# A minibinder against a phage terminase small subunit

The starting design was a helical minibinder of 69 residues, seated against a mostly helical patch of its target, a P27 family phage terminase small subunit. All structures and outcomes here are computed predictions, plausible but untested by experiment.

Target sequence: MPKPQVTGPKPPKGLSPGAKSWWKKIVSGWELDEAGFLVLETALECFDRMRQAQKIVAKDGITATDRFGQVKVHPAVLVERDAKAGLLRALRAMNLQIEPLNDAIGRPPGS

Starting design: MSEEEKERLKKKLIKIFREEVPKESKWLIELIEAGKDDIKFIFIMALMTFQENPELIKLLKKAYREAKQ

A model of the two together, with the target as the first chain:
């Protein structure tokens, strides 16, 4: 009997499709309190920002020329670094148990 | 996870990344090799990053199970 388990908040609208998918997996697999949902939103925003910066770096490289003609680190490298650090802090704060990810997510059809 | 289990997981993840997604995983390998973060969080980041590659996800989950044994 399918009982849709829409028991947690909806994904925040500003998240990418991939981040929204992870929101749904996490809220279905773990019981979060109000603070946990706020940390989860932050984690997924950091994830999106990190991935966007990675795409820019893949296209442009890790350096850019500043207005004085000097070769400097590309600004997106710095955005990626900061977003990655924020994501790691949020993951640490949530401290999710891995076992639900291992058992439930990615199962063959029929689950 | 014990330190032995963490080391097994690190090695398994690096092998999978290099064999299956060497270009896309370079930043994850660098995080592992820097040694500043608990491997459990890097594992979660890998699942998030490669979520649209179900065969890779299966390999990653298998690596986690094997490392814990």
């Amino acid at each position: 009997m399918p009982k849709p388990q829409v028991t947690g908040p909806k994904p925040p609208k500003g998240l990418s499709p991939g981040a929204k998918s992870w929101w749904k997996k996490i809220v279905s697999g773990w019981e979060l309190d109000e603070a946990g949902f706020l940390v989860l939103e932050t984690a997924l925003e950091c994830f999106d920002r990190m991935r966007q910066a990675q795409k820019i770096v893949a296209k442009d490289g890790i350096t850019a020329t500043d207005r004085f003609g000097q070769v400097k680190v590309h600004p997106a490298v710095l955005v990626e670094r900061d977003a990655k650090a924020g994501l790691l802090r949020a993951l640490r704060a949530m401290n999710l148990q891995i076992e639900p990810l291992n058992d439930a997510i990615g199962r063959p059809p029929g689950s | 996870m014990s330190e032995e289990e963490k080391e097994r997981l690190k090695k398994k993840l690096i092998k999978i990344f290099r064999e299956e997604v060497p270009k896309e995983s370079k930043w994850l390998i660098e995080l592992i090799e820097a040694g500043k973060d608990d491997i459990k969080f890097i594992f979660i980041m890998a699942l998030m990053t490669f979520q649209e590659n179900p065969e890779l996800i299966k390999l990653l989950k298998k690596a986690y199970r094997e490392a814990k044994q």

The binder's third helix lay across the middle of the site, where Phe41, Phe43, Ile44, Met45, Leu47 and Met48 met a hydrophobic surface that included the target's Trp22, Leu91 and Ile98. On one side, the second helix reached the target's Met50, Gln54 and Lys84. On the other, the fourth helix met the stretch around its Glu99 and Asn102. Each mutant was made from the running best and compared with it.

## Lys40Glu

Lys40, on the binder's third helix, hydrogen-bonded to the target's Asn95 and Leu96 backbone and rested against its Ile98. With glutamate there, the modelled interface deteriorated sharply, and the starting design was kept. No reliable pose emerged. Glutamate cannot donate those hydrogen bonds, which may have mattered in this version of the binder.

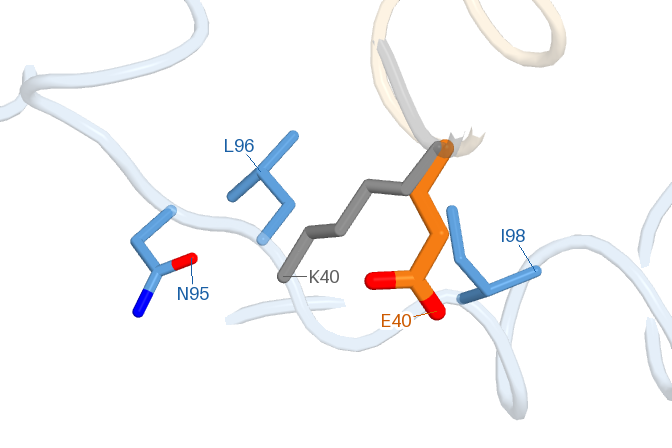
Lys40Glu laid onto the earlier pose, with the old side chain in gray, the new one in orange and target residues Asn95, Leu96 and Ile98 in blue. Here and below, any dashes link polar atoms that lie close in one sampled model; the text goes by what most predictions agree on, which may be fewer bonds.

## Asp37Phe

Asp37, in the binder loop before the third helix, touched the target's Leu88. Changing it to phenylalanine made the modelled interface far worse, and the mutation was dropped. The binder could no longer be placed with confidence, so no contacts explain why a ring fared so poorly beside a leucine.

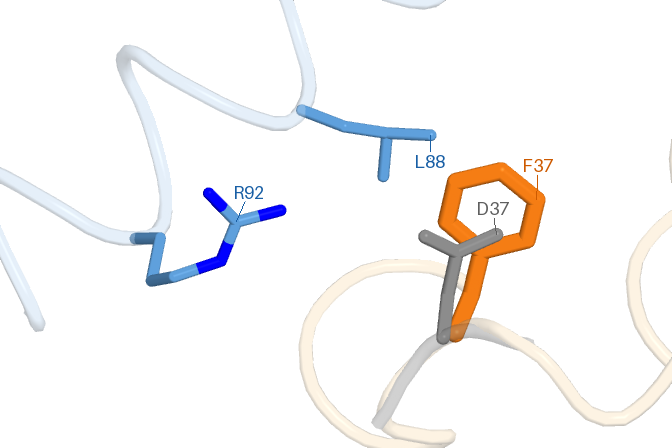
Asp37Phe overlaid on the earlier pose, near target residues Leu88 and Arg92.

## Phe41Tyr

The binder's Phe41, on the third helix, lay against the target's Leu91 and Arg92. When it became tyrosine, the modelled interface improved, and this mutant became the running best. The ring kept both contacts, while the binder's Tyr64 lost its hydrogen bond to the target's Glu99. The hydroxyl may have suited the polar surroundings of the arginine, though it formed no new bond to the target.

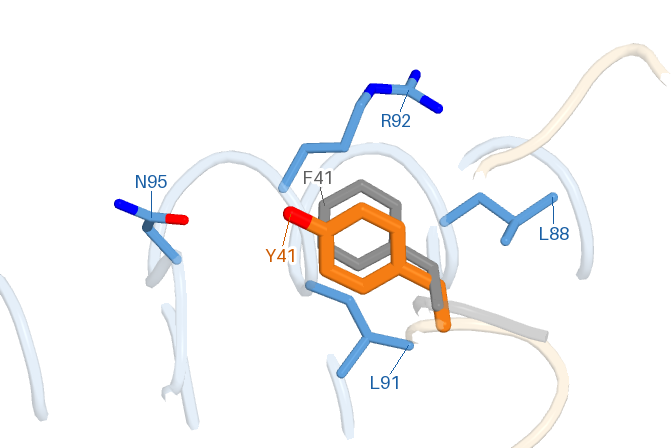
Phe41Tyr with target residues Leu88, Leu91, Arg92 and Asn95.

## Met48Tyr

Farther along the same helix, the binder's Met48 nestled against the target's Trp22 and Phe47. Tyrosine in its place caused a large deterioration of the modelled interface and was not kept. There was no dependable pose to inspect, but a rigid, polar-tipped ring probably could not fit where flexible methionine had.

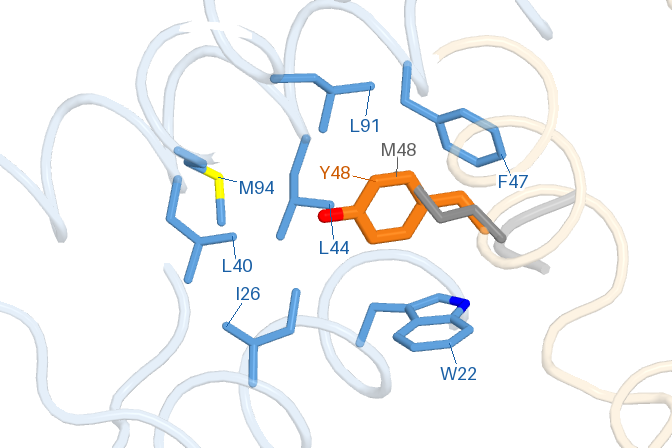
Met48Tyr among target residues including Trp22, Leu44, Phe47 and Leu91.

## Tyr41Lys

This mutant put lysine in place of the binder's Tyr41, which leaned on the target's Leu91 and Arg92. The modelled interface deteriorated severely, so tyrosine stayed. The binder's placement became uncertain, plausibly because the mutation both removed the ring's packing and brought a positive charge up to the arginine.

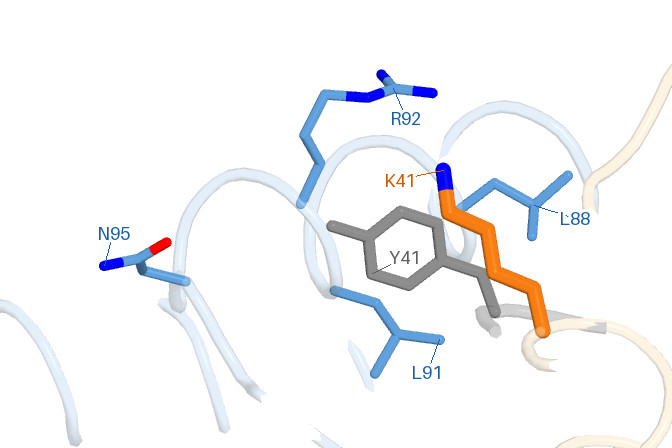
Tyr41Lys beside target residues Leu88, Leu91, Arg92 and Asn95.

## Asp37Tyr

In the running best, the binder's loop residue Asp37 touched the target's Leu88 and also formed a salt bridge with its Arg92. Tyrosine left the modelled interface about the same and was not adopted. It kept the leucine contact and gave up the salt bridge. Phenylalanine had been tried here before Phe41Tyr was in place, so the contrast could reflect either the hydroxyl or the background.

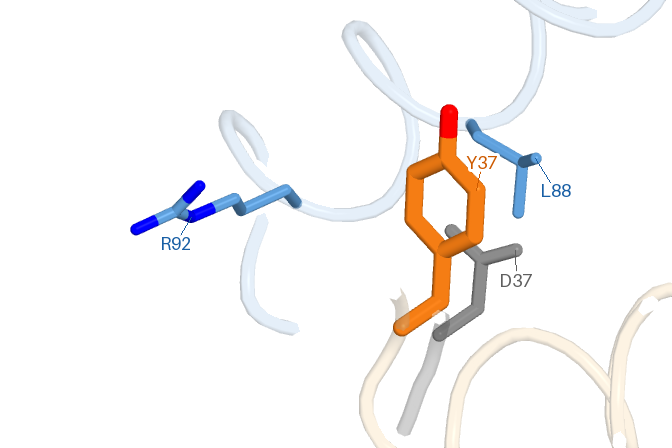
Asp37Tyr with target residues Leu88 and Arg92.

## Trp27Asp

On the binder's second helix, Trp27 covered the target's Met50 and Gln54. Replacing it with aspartate greatly worsened the modelled interface, and tryptophan was retained. No trustworthy pose remained. A short, charged side chain presumably could not supply the broad packing surface of the indole ring.

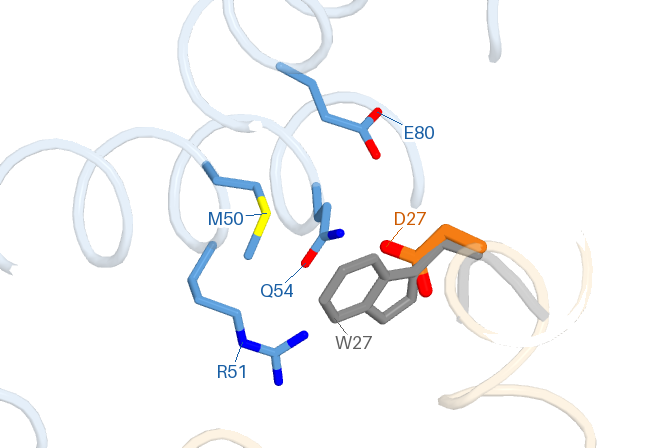
Trp27Asp laid onto the earlier pose, near target residues Met50, Arg51, Gln54 and Glu80.

## Lys40Gln

The binder's Lys40 now hydrogen-bonded to the target's Leu96 backbone and touched its Ile98. With glutamine, the modelled interface was rated much as before, and lysine stayed. Gln40 made no lasting contact with the target, and the binder's Gln51 lost its hydrogen bond to the target's Gly18. The lysine's contacts thus appeared dispensable in this background.

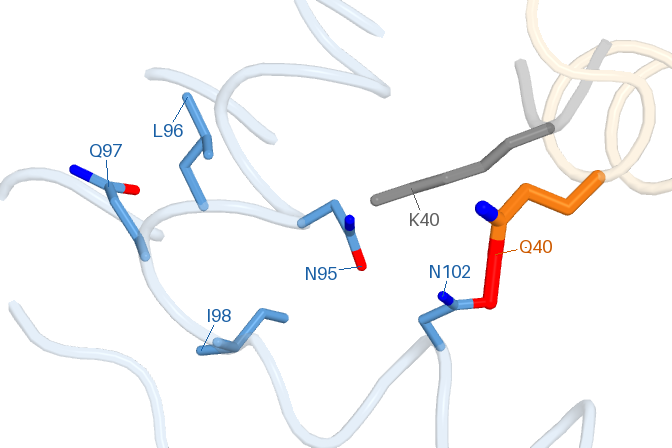
Lys40Gln near target residues including Asn95, Leu96 and Ile98.

## Phe43Tyr

Phe43, on the binder's third helix, rested on the target's Ile98. Exchanging it for tyrosine improved the modelled interface, and the mutation joined Phe41Tyr in the running best. The ring still met Ile98, but now also touched the target's Asn102 and hydrogen-bonded to it. The likely benefit was a polar contact added without sacrificing the hydrophobic one.

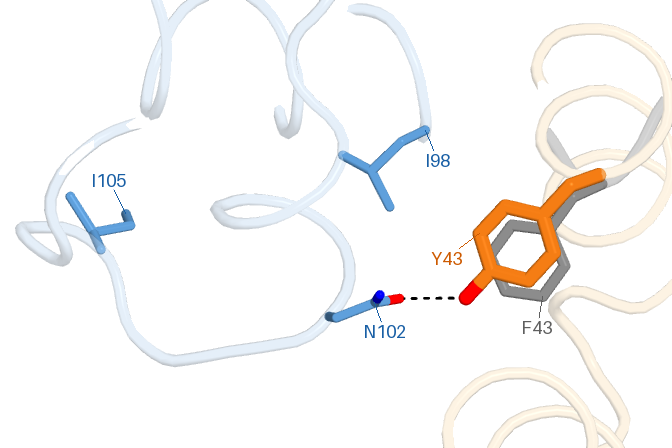
Phe43Tyr with target residues Ile98, Asn102 and Ile105.

## Tyr43Asn

The binder's Tyr43, spanning the target's Ile98 and Asn102, was then changed to asparagine. The modelled interface deteriorated, and tyrosine held its place. Asn43 still hydrogen-bonded to Asn102 but no longer reached Ile98. The binder's Lys40 and Ile44 also lost touch with that isoleucine, and Lys40 lost its bond to the target's backbone. This suggested that the hydrogen bond was not enough without the ring's packing.

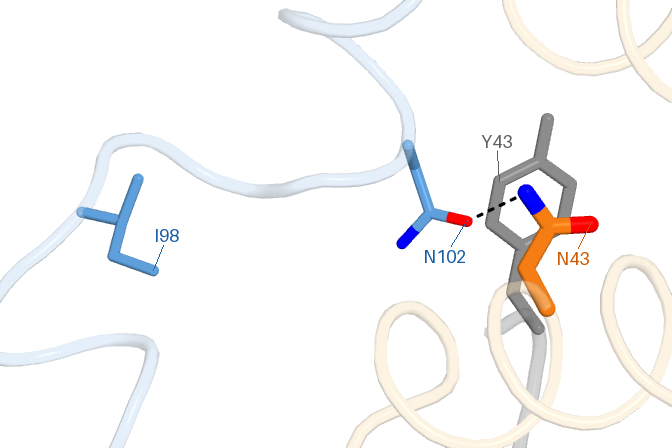
Tyr43Asn beside target residues Ile98 and Asn102.

## Lys61Asn

Over on the fourth helix, the binder's Lys61 lay against the target's Asn102. Asparagine here gave a poorer modelled interface and was set aside. It still touched Asn102, but the binder's Tyr43 stopped packing against that residue. The longer lysine may have helped hold this corner together.

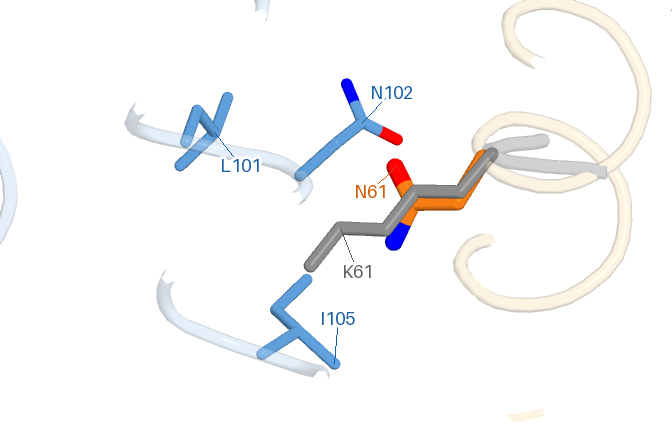
Lys61Asn with target residues Leu101, Asn102 and Ile105.

## Gln51Arg

Gln51, in the binder loop after the third helix, sat against the target's Gly18 and hydrogen-bonded to its backbone. On mutation to arginine, the modelled interface deteriorated, so glutamine remained. The new side chain lay against the target's Trp22 instead, which apparently did not make up for the lost contact with Gly18.

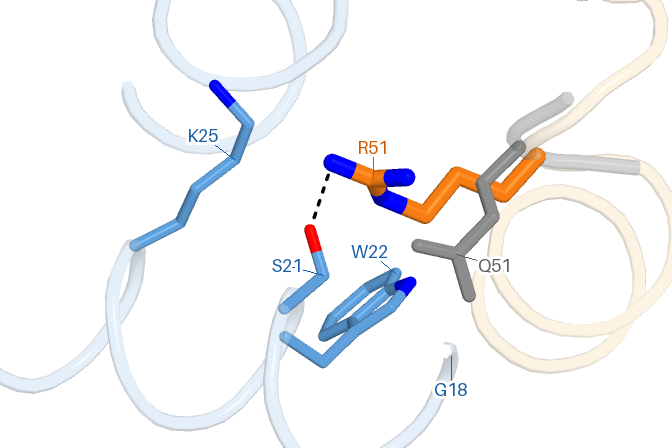
Gln51Arg near target residues Gly18, Ser21, Trp22 and Lys25.

## Met48Asn

Asparagine was tried in place of the binder's Met48, the third-helix partner of the target's Trp22 and Phe47. A steep deterioration of the modelled interface followed, and methionine was kept. As with tyrosine, the pose was unresolved. Poor results from both a larger and a smaller residue suggested that this spot needed a nonpolar side chain of the proper shape.

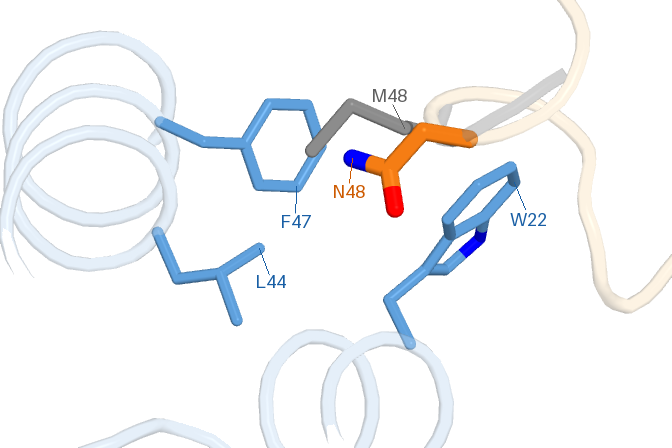
Met48Asn overlaid on the earlier pose, with target residues Trp22, Leu44 and Phe47.

## Tyr41Asp

The binder's Tyr41, still against the target's Leu91 and Arg92, was changed to aspartate. The modelled interface improved, and Asp41 was carried forward with Tyr43. It kept both contacts and added a salt bridge to Arg92. Elsewhere, the binder's Leu31 moved from the target's Lys84 to its Leu88, and the binder's Ile44 gained contact with the target's Leu96. Pairing with the arginine was the likely advantage, consistent with the order at this position: aspartate above tyrosine, tyrosine above phenylalanine, and lysine far below tyrosine.

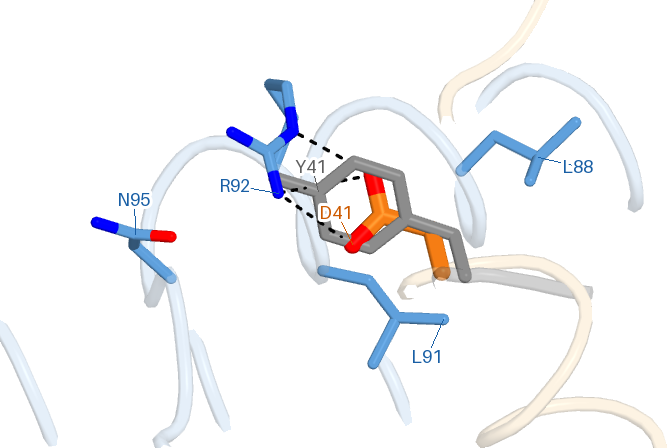
Tyr41Asp with target residues Leu88, Leu91, Arg92 and Asn95.

## Gln51Glu

Glutamate replaced the binder's loop residue Gln51, which was bonded to the target's Gly18 backbone. The modelled interface became much worse, and the mutant was discarded. Glu51 hydrogen-bonded to the target's Trp22 and formed a salt bridge with the target's Arg51, but the pose shifted, and the binder's Trp27, Lys40 and Asp41 all lost packing contacts. The new polar pairings seemingly came at the expense of the wider fit.

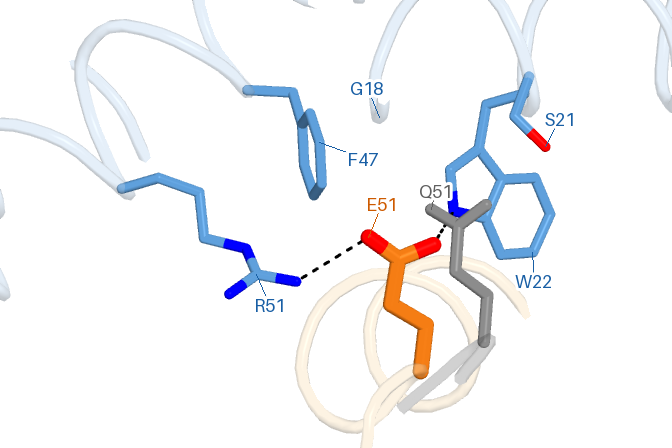
Gln51Glu among target residues Gly18, Ser21, Trp22, Phe47 and Arg51.

## Lys40Glu with Asp41 and Tyr43

The binder's Lys40 had its original contacts with the target's Asn95, Leu96 and Ile98, and also sat near the like charge of its Arg92. Changing it to glutamate made little difference to the modelled interface, and the running best stood. Glu40 kept only the Ile98 contact. The same mutation had been very damaging in the starting design, so perhaps the changes at binder positions 41 and 43 had reduced the reliance on lysine, or relief of repulsion offset the lost bonds.

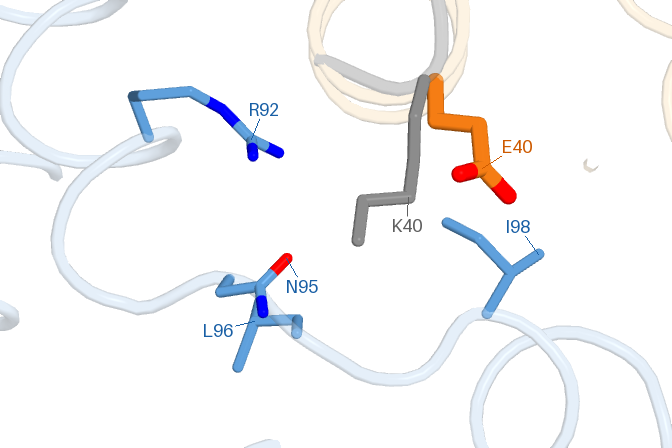
Lys40Glu near target residues Arg92, Asn95, Leu96 and Ile98.

## Thr49Ser

Thr49, on the binder's third helix, only grazed the target's Phe47 and Arg51. The modelled interface held steady with serine, which was not carried forward. A hydrogen bond involving backbone formed between Ser49 and the target's Arg51, and the binder's Leu31 regained the target's Lys84. These peripheral contacts seemed to count for little.

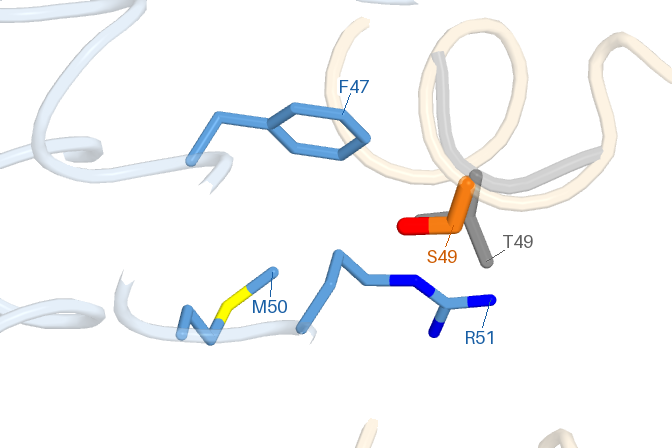
Thr49Ser beside target residues Phe47, Met50 and Arg51.

## Ile42Phe

Also on the third helix, the binder's Ile42 lightly brushed the target's Leu88. When phenylalanine took its place, the modelled interface deteriorated, and isoleucine was retained. The ring did settle against Leu88, but the binder's Leu31 and Asp37 lost that leucine, and its Asp41 stopped packing against the target's Arg92. The extra bulk probably crowded out its neighbours.

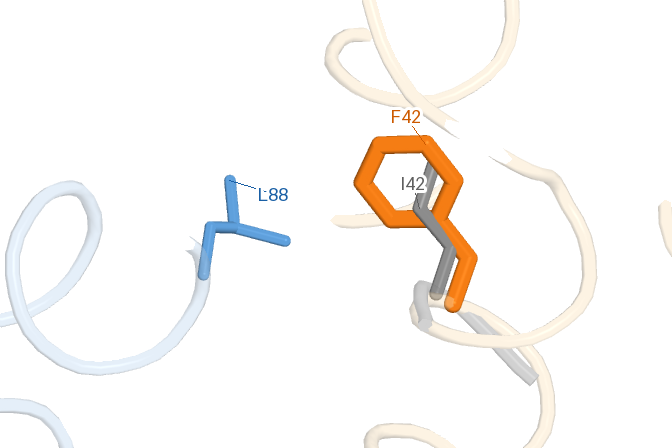
Ile42Phe with target residue Leu88.

## The overall best: Phe41Asp/Phe43Tyr

The highest-ranked design differed from the start by Phe41Asp/Phe43Tyr. Its modelled interface was far better than that of the starting design and was predicted with confidence.

Final design: MSEEEKERLKKKLIKIFREEVPKESKWLIELIEAGKDDIKDIYIMALMTFQENPELIKLLKKAYREAKQ

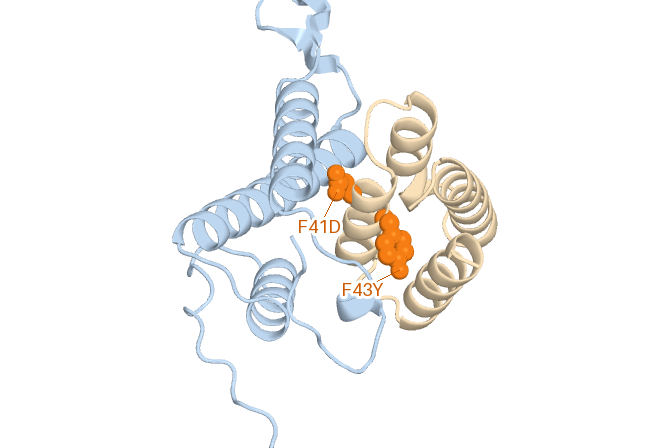
The whole final complex, with the target in pale blue, the binder in pale orange and the Phe41Asp/Phe43Tyr side chains as orange spheres.

## What this target wants from a binder

The predictions favored a hydrophobic centre with well-matched polar groups around it. The binder's Ile44, Met45, Leu47 and Met48 formed that centre, although only Met48 was varied, and there flexible, nonpolar methionine did best against the target's Trp22 and Phe47. On the flank, the broad ring of the binder's Trp27 was strongly preferred to a small acid.

Around the centre, the favored binder residues were an acid at position 41 facing the target's Arg92, a tyrosine at 43 reaching both its Ile98 and Asn102, a neutral glutamine at 51 against its Gly18 backbone, and a long lysine at 61. Positions 37 and 40 tolerated substitutions in later designs but not those tried in the starting one, and position 49 accepted serine.

The predictions argued against a positive charge at binder position 41, either charge at 51, polar replacements at 48, loss of the ring at 27 or 43, and added bulk at 42. A new contact tended to help when the packing around it survived.